# Design review: a nanobody against a DMSO reductase family type II enzyme chaperone

The target is a DMSO reductase family type II enzyme chaperone from Pseudomonadota.

Target sequence: MTAAHAPPMPAVARAEARGSIYRLAAAALGYPLAETQQAFADGRFHQSLDDAWQRLSGEPWPRLAPSASLTDLEVGYMATFIHGDKGKPRVPLVANAYPDLLAGLSPGSYLLNVQAFYRHFGLTAALGDEGLKDEPDHLVAMLEFCALLCHLERRALEGDADVSPYRRAQRDFLARCLGPLLHAVRESYARQRDLGLDATLEHLIETLPDWADRQCRALEAEVGPCPDPGSSKATPDTASQPLWD

Starting nanobody, numbered sequentially: EVQLVESGGGLVQPGGSLRLSCAASRFLLSIAFMYWVRQAPGKGLEWVSEIYFVASFTKYPDSVKGRFTISRDNAKNTLYLQMNSLRPEDTAVYYCAAELDKGAVSPDEPTDYRGQGTLVTVSS

Modelled complex:
Amino acid sequence: MTAAHAPPMPAVARAEARGSIYRLAAAALGYPLAETQQAFADGRFHQSLDDAWQRLSGEPWPRLAPSASLTDLEVGYMATFIHGDKGKPRVPLVANAYPDLLAGLSPGSYLLNVQAFYRHFGLTAALGDEGLKDEPDHLVAMLEFCALLCHLERRALEGDADVSPYRRAQRDFLARCLGPLLHAVRESYARQRDLGLDATLEHLIETLPDWADRQCRALEAEVGPCPDPGSSKATPDTASQPLWD
Amino acid sequence: EVQLVESGGGLVQPGGSLRLSCAASRFLLSIAFMYWVRQAPGKGLEWVSEIYFVASFTKYPDSVKGRFTISRDNAKNTLYLQMNSLRPEDTAVYYCAAELDKGAVSPDEPTDYRGQGTLVTVSS
Repeated sequence: MTAAHAPPMPAVARAEARGSIYRLAAAALGYPLAETQQAFADGRFHQSLDDAWQRLSGEPWPRLAPSASLTDLEVGYMATFIHGDKGKPRVPLVANAYPDLLAGLSPGSYLLNVQAFYRHFGLTAALGDEGLKDEPDHLVAMLEFCALLCHLERRALEGDADVSPYRRAQRDFLARCLGPLLHAVRESYARQRDLGLDATLEHLIETLPDWADRQCRALEAEVGPCPDPGSSKATPDTASQPLWD
Repeated sequence: EVQLVESGGGLVQPGGSLRLSCAASRFLLSIAFMYWVRQAPGKGLEWVSEIYFVASFTKYPDSVKGRFTISRDNAKNTLYLQMNSLRPEDTAVYYCAAELDKGAVSPDEPTDYRGQGTLVTVSS
């Protein structure tokens, strides 16, 4: 008997597992740190990701060979996400680099829509070099925002409060922002060869788009379908309407 | 076991500054929600600031916004709270806190951790 025949996972455990995947993905896809390479090399990262992945999907996360050193991790990362032809990244991690994602909006209007999500929850860009204040549409920022929404959902569940605003925000952000960017990044990466990207990062890029689609569908089953942007009037000024209240 | 150890508290005059530190052990700081809470004498815990894993976002209540700055140094596994323009109402025991991923701790261990606290007294 497979995990698909088991009783439904409790809502708090599902929010925790989803949040863990977002947290771990954001940590892995951020600029390489020594602690990240160490966690890849000693199996801590795999253990955490496999635990969350199995809880949501019933399938293990594969055991992947880590980069041999921080330098190798950095070289593959830079070749893929930072460098490219004529100084442009081979695989951009910002949504405004993918015109088809903008859905007819200007890049500035798209950024304002993303920032409206963040402002609704009182978020301020982190200071210094660790912050992404100039790139609110960066994949890492979007993953961290989704992790925050899962954290807020879990807290609401534990406090017997209304979870619907957090689930609707997750649904909408996945459908409008994070999901499309994940698909675009995977498609862009699929056109590349032999960049030396770390195997864990490669597998995240390859698997997260379909996983995110599944999370969005699960949320729609709980709180209804994501409104059509045209019919919902989802401009930054209308983002304060009670779609998330 | 997971440990959070605060330091940097003390006595300071109104308008002064202090920098609190929180050293974390046994987990990657980059995969934890980290935050500061405080407890004034005779009051409950009050959230003071949060920072998220790859440090993309911070959040502050209005009472400290513009005066307090949370930051972290992932290489040292240390969280900081820079407190400027201190007021007497900022007097409290300040606690560093973390929410860890369940996979980062043993199954029987909690996921929410708080240090022992460091006292900040703002008085003329």

All structures and binding outcomes here are computed predictions; none is an experimental measurement.

## 1. S30→G and A104→V

Binder S30 in CDR1 grazes target E35, and A104 in CDR3 grazes target S48. Replacing both leaves predicted affinity about level, so the start remains the parent sequence. G30 has no stable contact, and V104 only brushes target R44.

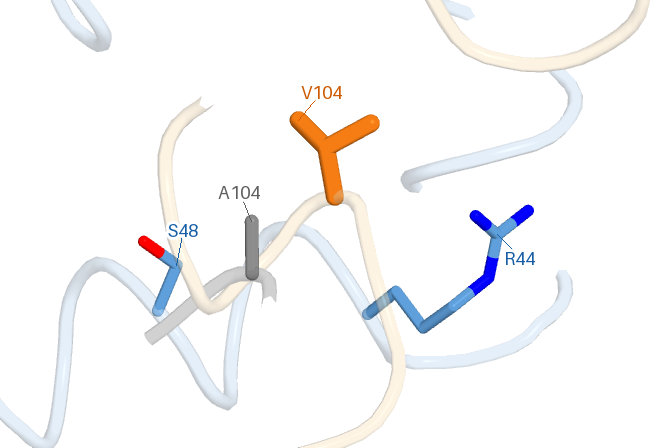
A104→V, with the old side chain gray, the new one orange, and target R44 and S48 blue. Here and below, any dashes link polar atoms that lie close in one sampled model; some don't hold up in repeat predictions, and the text doesn't count them.

## 2. L29→F

L29 in CDR1 has no lasting contact with the target. Phenylalanine is predicted to improve binding and joins the parent sequence. F29 makes a backbone hydrogen bond to target E35, so the ring may act indirectly by positioning the loop.

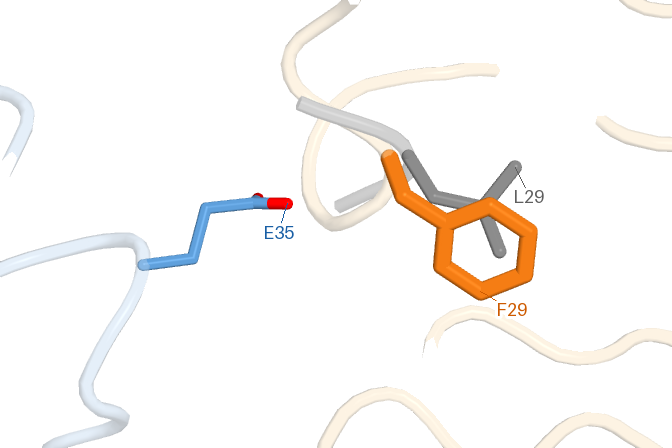
L29→F beside target E35.

## 3. L28→V and E99→D

Binder L28 rests against target E35, while E99 in CDR3 forms salt bridges with target R23, R154 and R155 and hydrogen-bonds to H151. The pair is inferior by the score and is dropped. V28 still meets E35, but D99 loses the R155 bridge. Its shorter reach may matter, though either substitution could be responsible.

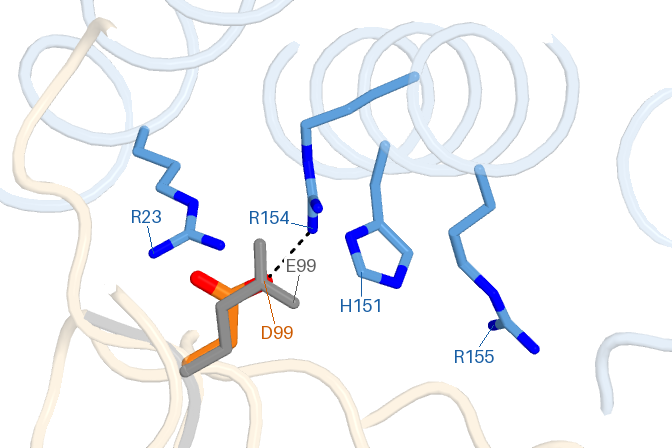
E99→D with target R23, H151, R154 and R155.

## 4. L28→T and V54→L

Binder L28 contacts target E35, and V54 in CDR2 lies against target A26, V140 and E144. Predicted affinity falls, and the parent sequence stands. T28 retains its contact; L54 keeps a backbone hydrogen bond to E144 but stops packing against it. Leucine may fit less well, or polar threonine may be the cost.

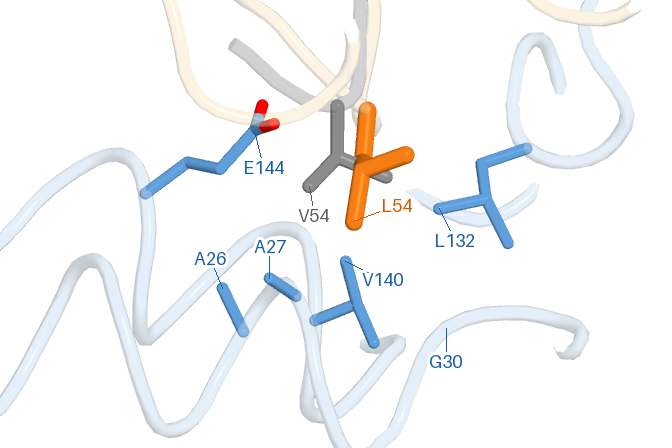
V54→L with target A26, V140, E144 and neighbours.

## 5. L28→T and G103→I

The same substitution beside target E35 now accompanies one at CDR3 G103, whose backbone hydrogen-bonds to target S48. Together they are predicted to impair binding, and neither is kept. I103 trades that bond for packing against target S48 and A52, and binder S30 loses its backbone bond to E35. Either loop could account for the decline.

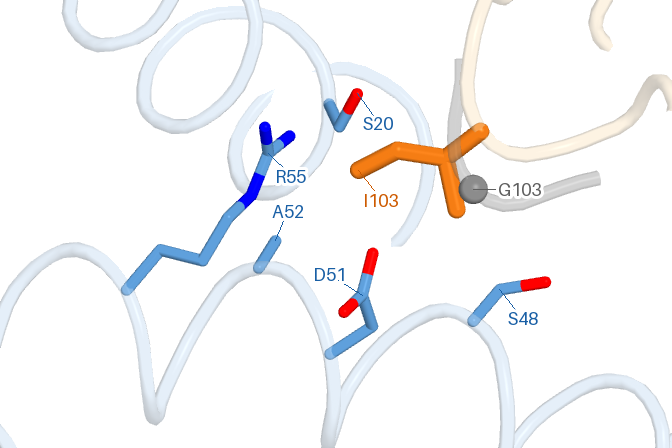
G103→I with target S48, A52 and neighbours.

## 6. Y52→S

Y52 in CDR2 lies against target L123 and L148. With serine, predicted affinity rises sharply, and this becomes the parent sequence. S52 hydrogen-bonds to target E144, while binder F33 picks up the L148 contact. A small hydroxyl side chain probably suits the space beside this carboxylate better than a bulky ring.

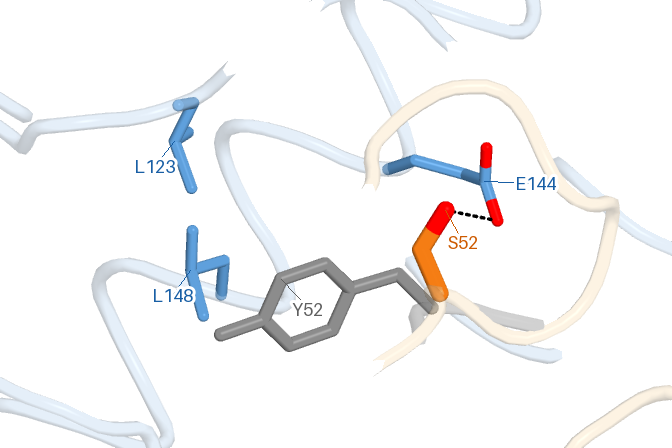
Y52→S with target L123, E144 and L148.

## 7. F29→L

This trial restores leucine at binder position 29, where the backbone bonds to target E35. The variant is far inferior by the score, so F29 stays. L29 only skims E35, binder S30 loses its hydrogen bonds to that residue, and framework N74 leaves target L33. This supports the idea that phenylalanine organizes CDR1.

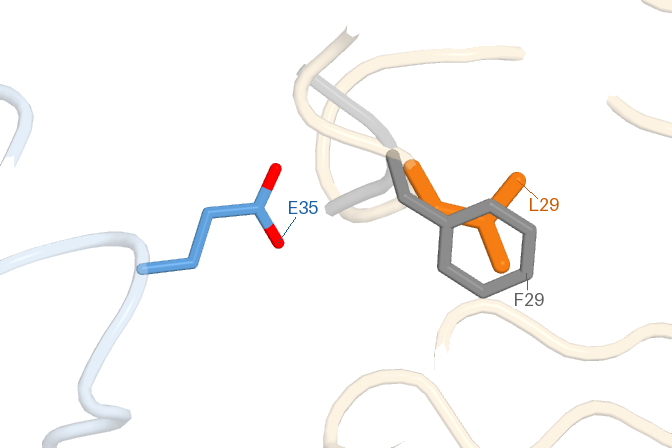
F29→L beside target E35.

## 8. D101→Y and G103→L

In CDR3, D101 hydrogen-bonds to target S20 and forms a salt bridge with R23, while G103 lightly touches target S20 and S48. Predicted affinity falls steeply, and both substitutions are discarded. Y101 bonds to the backbone of target E16 but gives up the aspartate's polar links; L103 merely brushes S48. Losing the charge or glycine's flexibility could explain this.

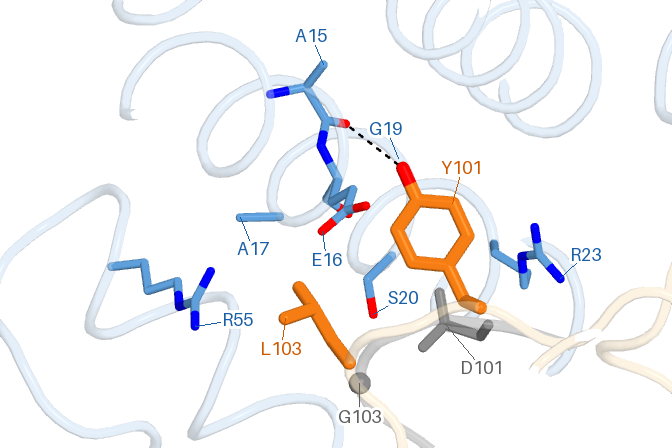
D101→Y and G103→L with target E16, S20, R23 and neighbours.

## 9. S30→H and S52→I

Binder S30 and S52 hydrogen-bond to target E35 and E144, respectively. Replacing them is predicted to impair binding severely, so both serines stay. H30 packs around E35 and bonds to target T36, and I52 lies against target E144 and L148. The added packing apparently cannot repay the lost bonds to the glutamates, though neither substitution is isolated.

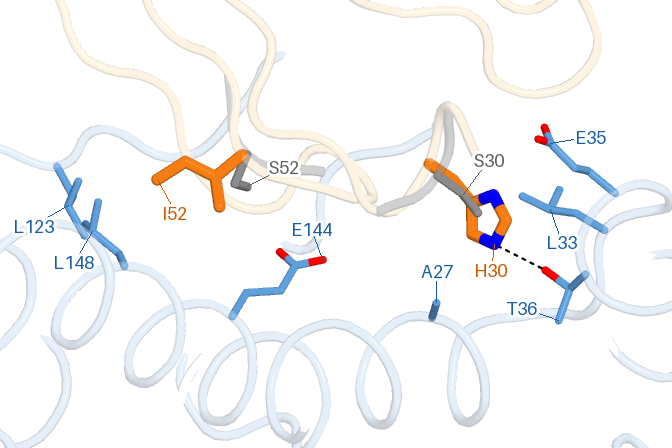
S30→H and S52→I with target E35, T36, E144, L148 and neighbours.

## 10. T58→I

T58 in CDR2 pairs its backbone with that of target T124 and touches A126. Predicted affinity barely moves, and the parent sequence is retained. I58 preserves both interactions, suggesting that the main chain matters most here.

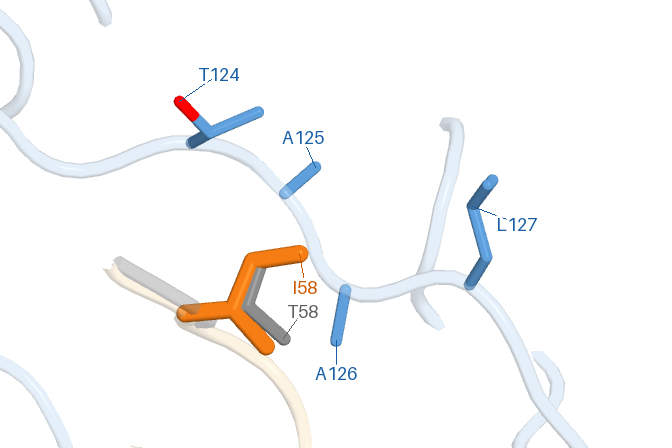
T58→I along target T124, A125, A126 and L127.

## 11. S56→H

S56 in CDR2 pairs with the backbone of target A126, touches A141 and hydrogen-bonds to E144. Histidine is comparable by the score and is not adopted. It keeps these contacts and reaches target L132 and V140. Losses elsewhere, including the bridge from binder E99 to target R23, may offset that gain.

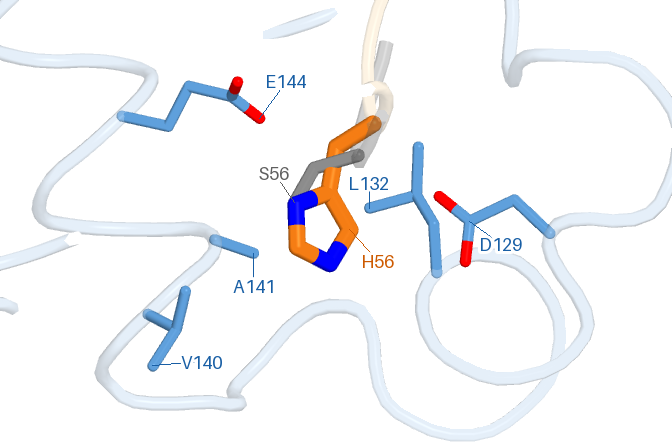
S56→H with target D129, L132, V140, A141 and E144.

## 12. L28→I and S56→M

Binder L28 meets target E35, and binder S56 meets target A126, A141 and E144. Predicted affinity falls, so the pair is set aside. I28 keeps its contact, while M56 reaches target L132 and K133 but lacks the side-chain bond to E144. Every β-branched replacement of L28 so far accompanies a decline, which casts suspicion on that shape without isolating it.

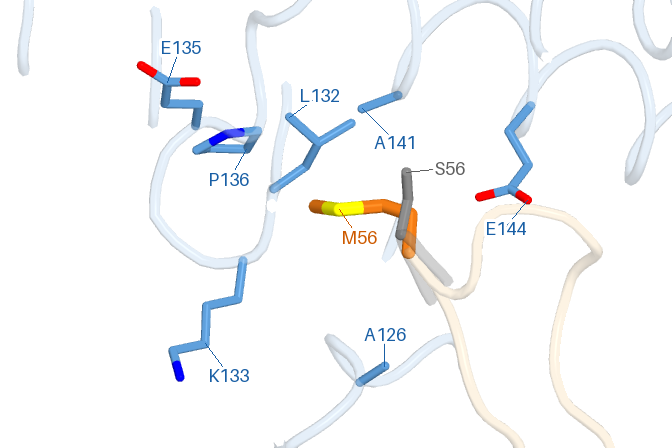
S56→M with target L132, K133, E144 and neighbours.

## 13. S56→G

Glycine removes the hydroxyl through which binder S56 bonds to target E144. Predicted binding is essentially unchanged, and the parent sequence keeps serine. G56 still pairs with the backbone of target A126, and binder A55 takes up contacts with target A141 and E144, perhaps compensating.

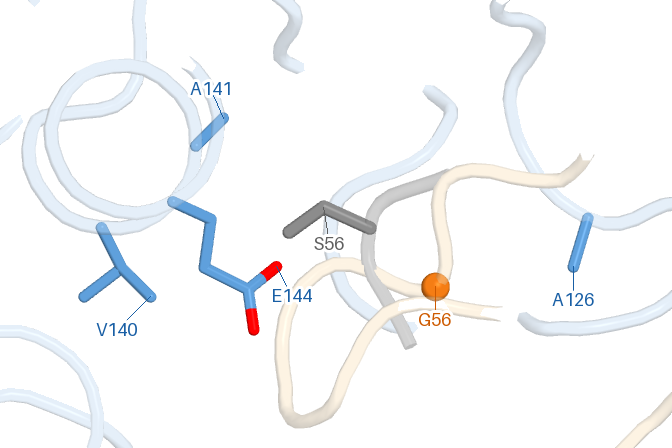
S56→G with target A126, V140, A141 and E144.

## 14. F53→K

F53 in CDR2 nestles among target R23, A26, E144 and A147. Lysine is markedly inferior by the score and is rejected. K53 touches target A26 and A27 and keeps a backbone bond to E144, but loses the other packing. A flexible cation probably fills this site poorly and may be repelled by R23.

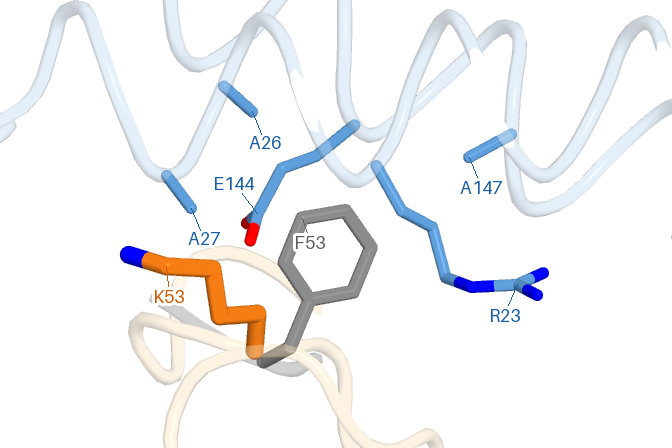
F53→K with target R23, A26, A27, E144 and A147.

## 15. L100→V

L100 in CDR3 makes only glancing contact with target R23. Predicted affinity holds steady with valine, which is not carried forward. V100 is just as peripheral, which likely explains the tolerance.

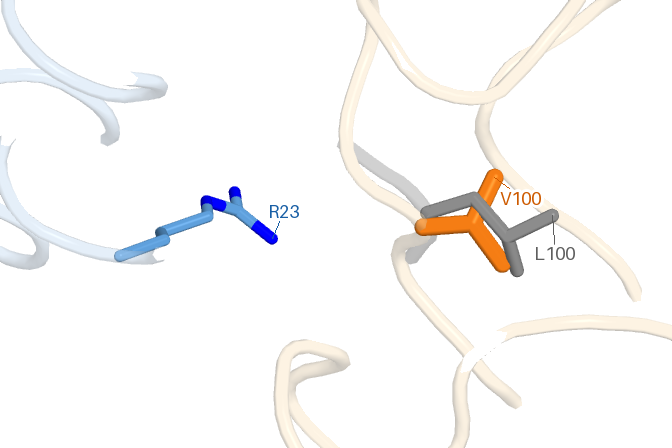
L100→V near target R23.

## 16. E50→F and S56→G

In CDR2, E50 touches target L243, while S56 engages target A126, A141 and E144. The combination is superior by the score and becomes the parent sequence. F50 packs against target L123, L148 and L243, and binder Y35 gains hydrogen bonds to target H151 and the L243 backbone. G56 keeps its backbone pairing. Since glycine alone is neutral in trial 13, the gain probably comes from replacing a charge with a ring among leucines, although F50 is untested on its own.

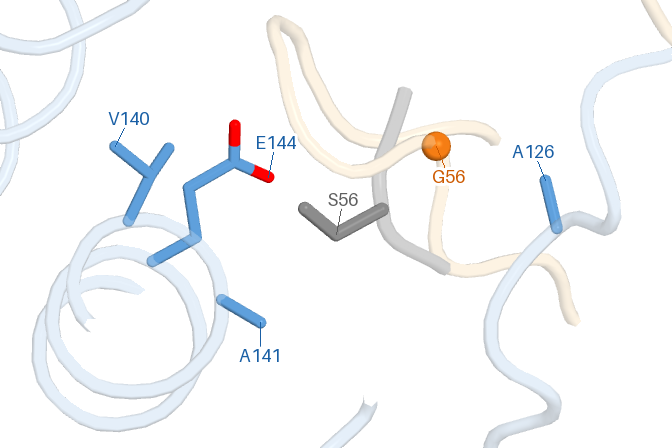
S56→G with target A126, V140, A141 and E144.

## 17. K59→L

K59 in CDR2 hydrogen-bonds to the backbones of target F121, A239 and Q241 and lies against G122, L123 and L243. Leucine is roughly equal by the score, so lysine stays. L59 retains only the G122 and L243 packing. The contacts do not clearly explain why the lost bonds cost so little.

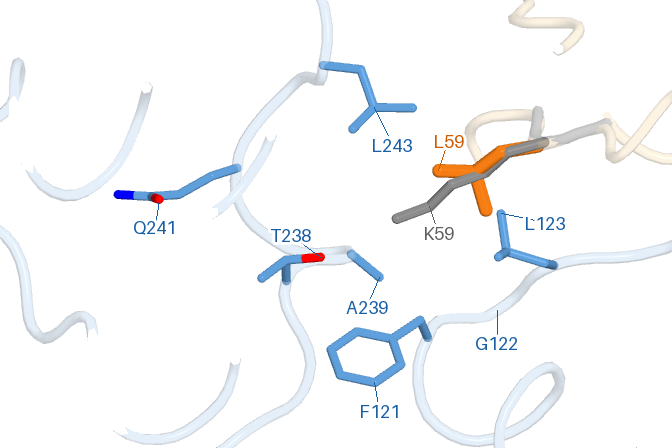
K59→L with target F121, G122, A239, Q241, L243 and neighbours.

## What the predictions favor

The best design comes from trial 16. It carries L29→F, E50→F, Y52→S and S56→G, and its predicted affinity is far above that of the start.

Final sequence: EVQLVESGGGLVQPGGSLRLSCAASRFLFSIAFMYWVRQAPGKGLEWVSFISFVAGFTKYPDSVKGRFTISRDNAKNTLYLQMNSLRPEDTAVYYCAAELDKGAVSPDEPTDYRGQGTLVTVSS

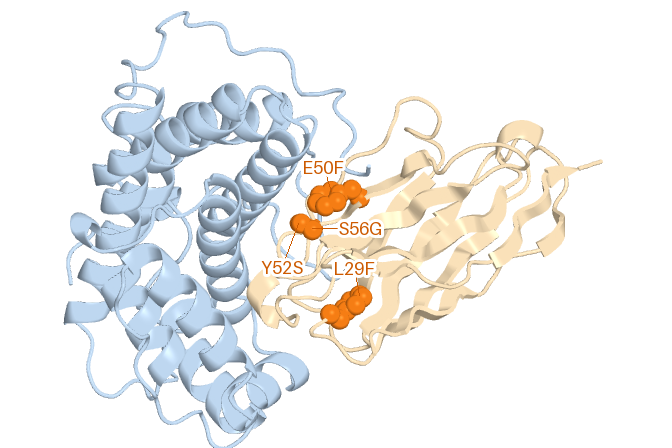
The final complex, with the target pale blue, the binder pale orange and side chains that differ from the start as orange spheres.

The predictions favor a CDR2 that combines hydrogen bonds to target E144 with aromatic packing around it. Binder position 52 prefers a small, polar serine, F53 supplies a ring beside target R23 and A26, and F50 appears to suit the target's leucine cluster. Binder F57 against target Y118 and F145, and framework V37 and W47 against target W244, extend this surface but are untested.

In CDR1, the predictions favor phenylalanine at 29, which seems to hold binder S30 against target E35. In CDR3, they lean toward keeping acidic E99 and D101 near target R154 and R23, along with a flexible G103. That evidence comes from paired substitutions, as does the case for binder L28 and V54.

Binder positions 56, 58, 59 and 100 tolerate the single substitutions tried. The changes to avoid are bulk at 52, lysine at 53, leucine at 29 and, less certainly, β-branched residues at 28.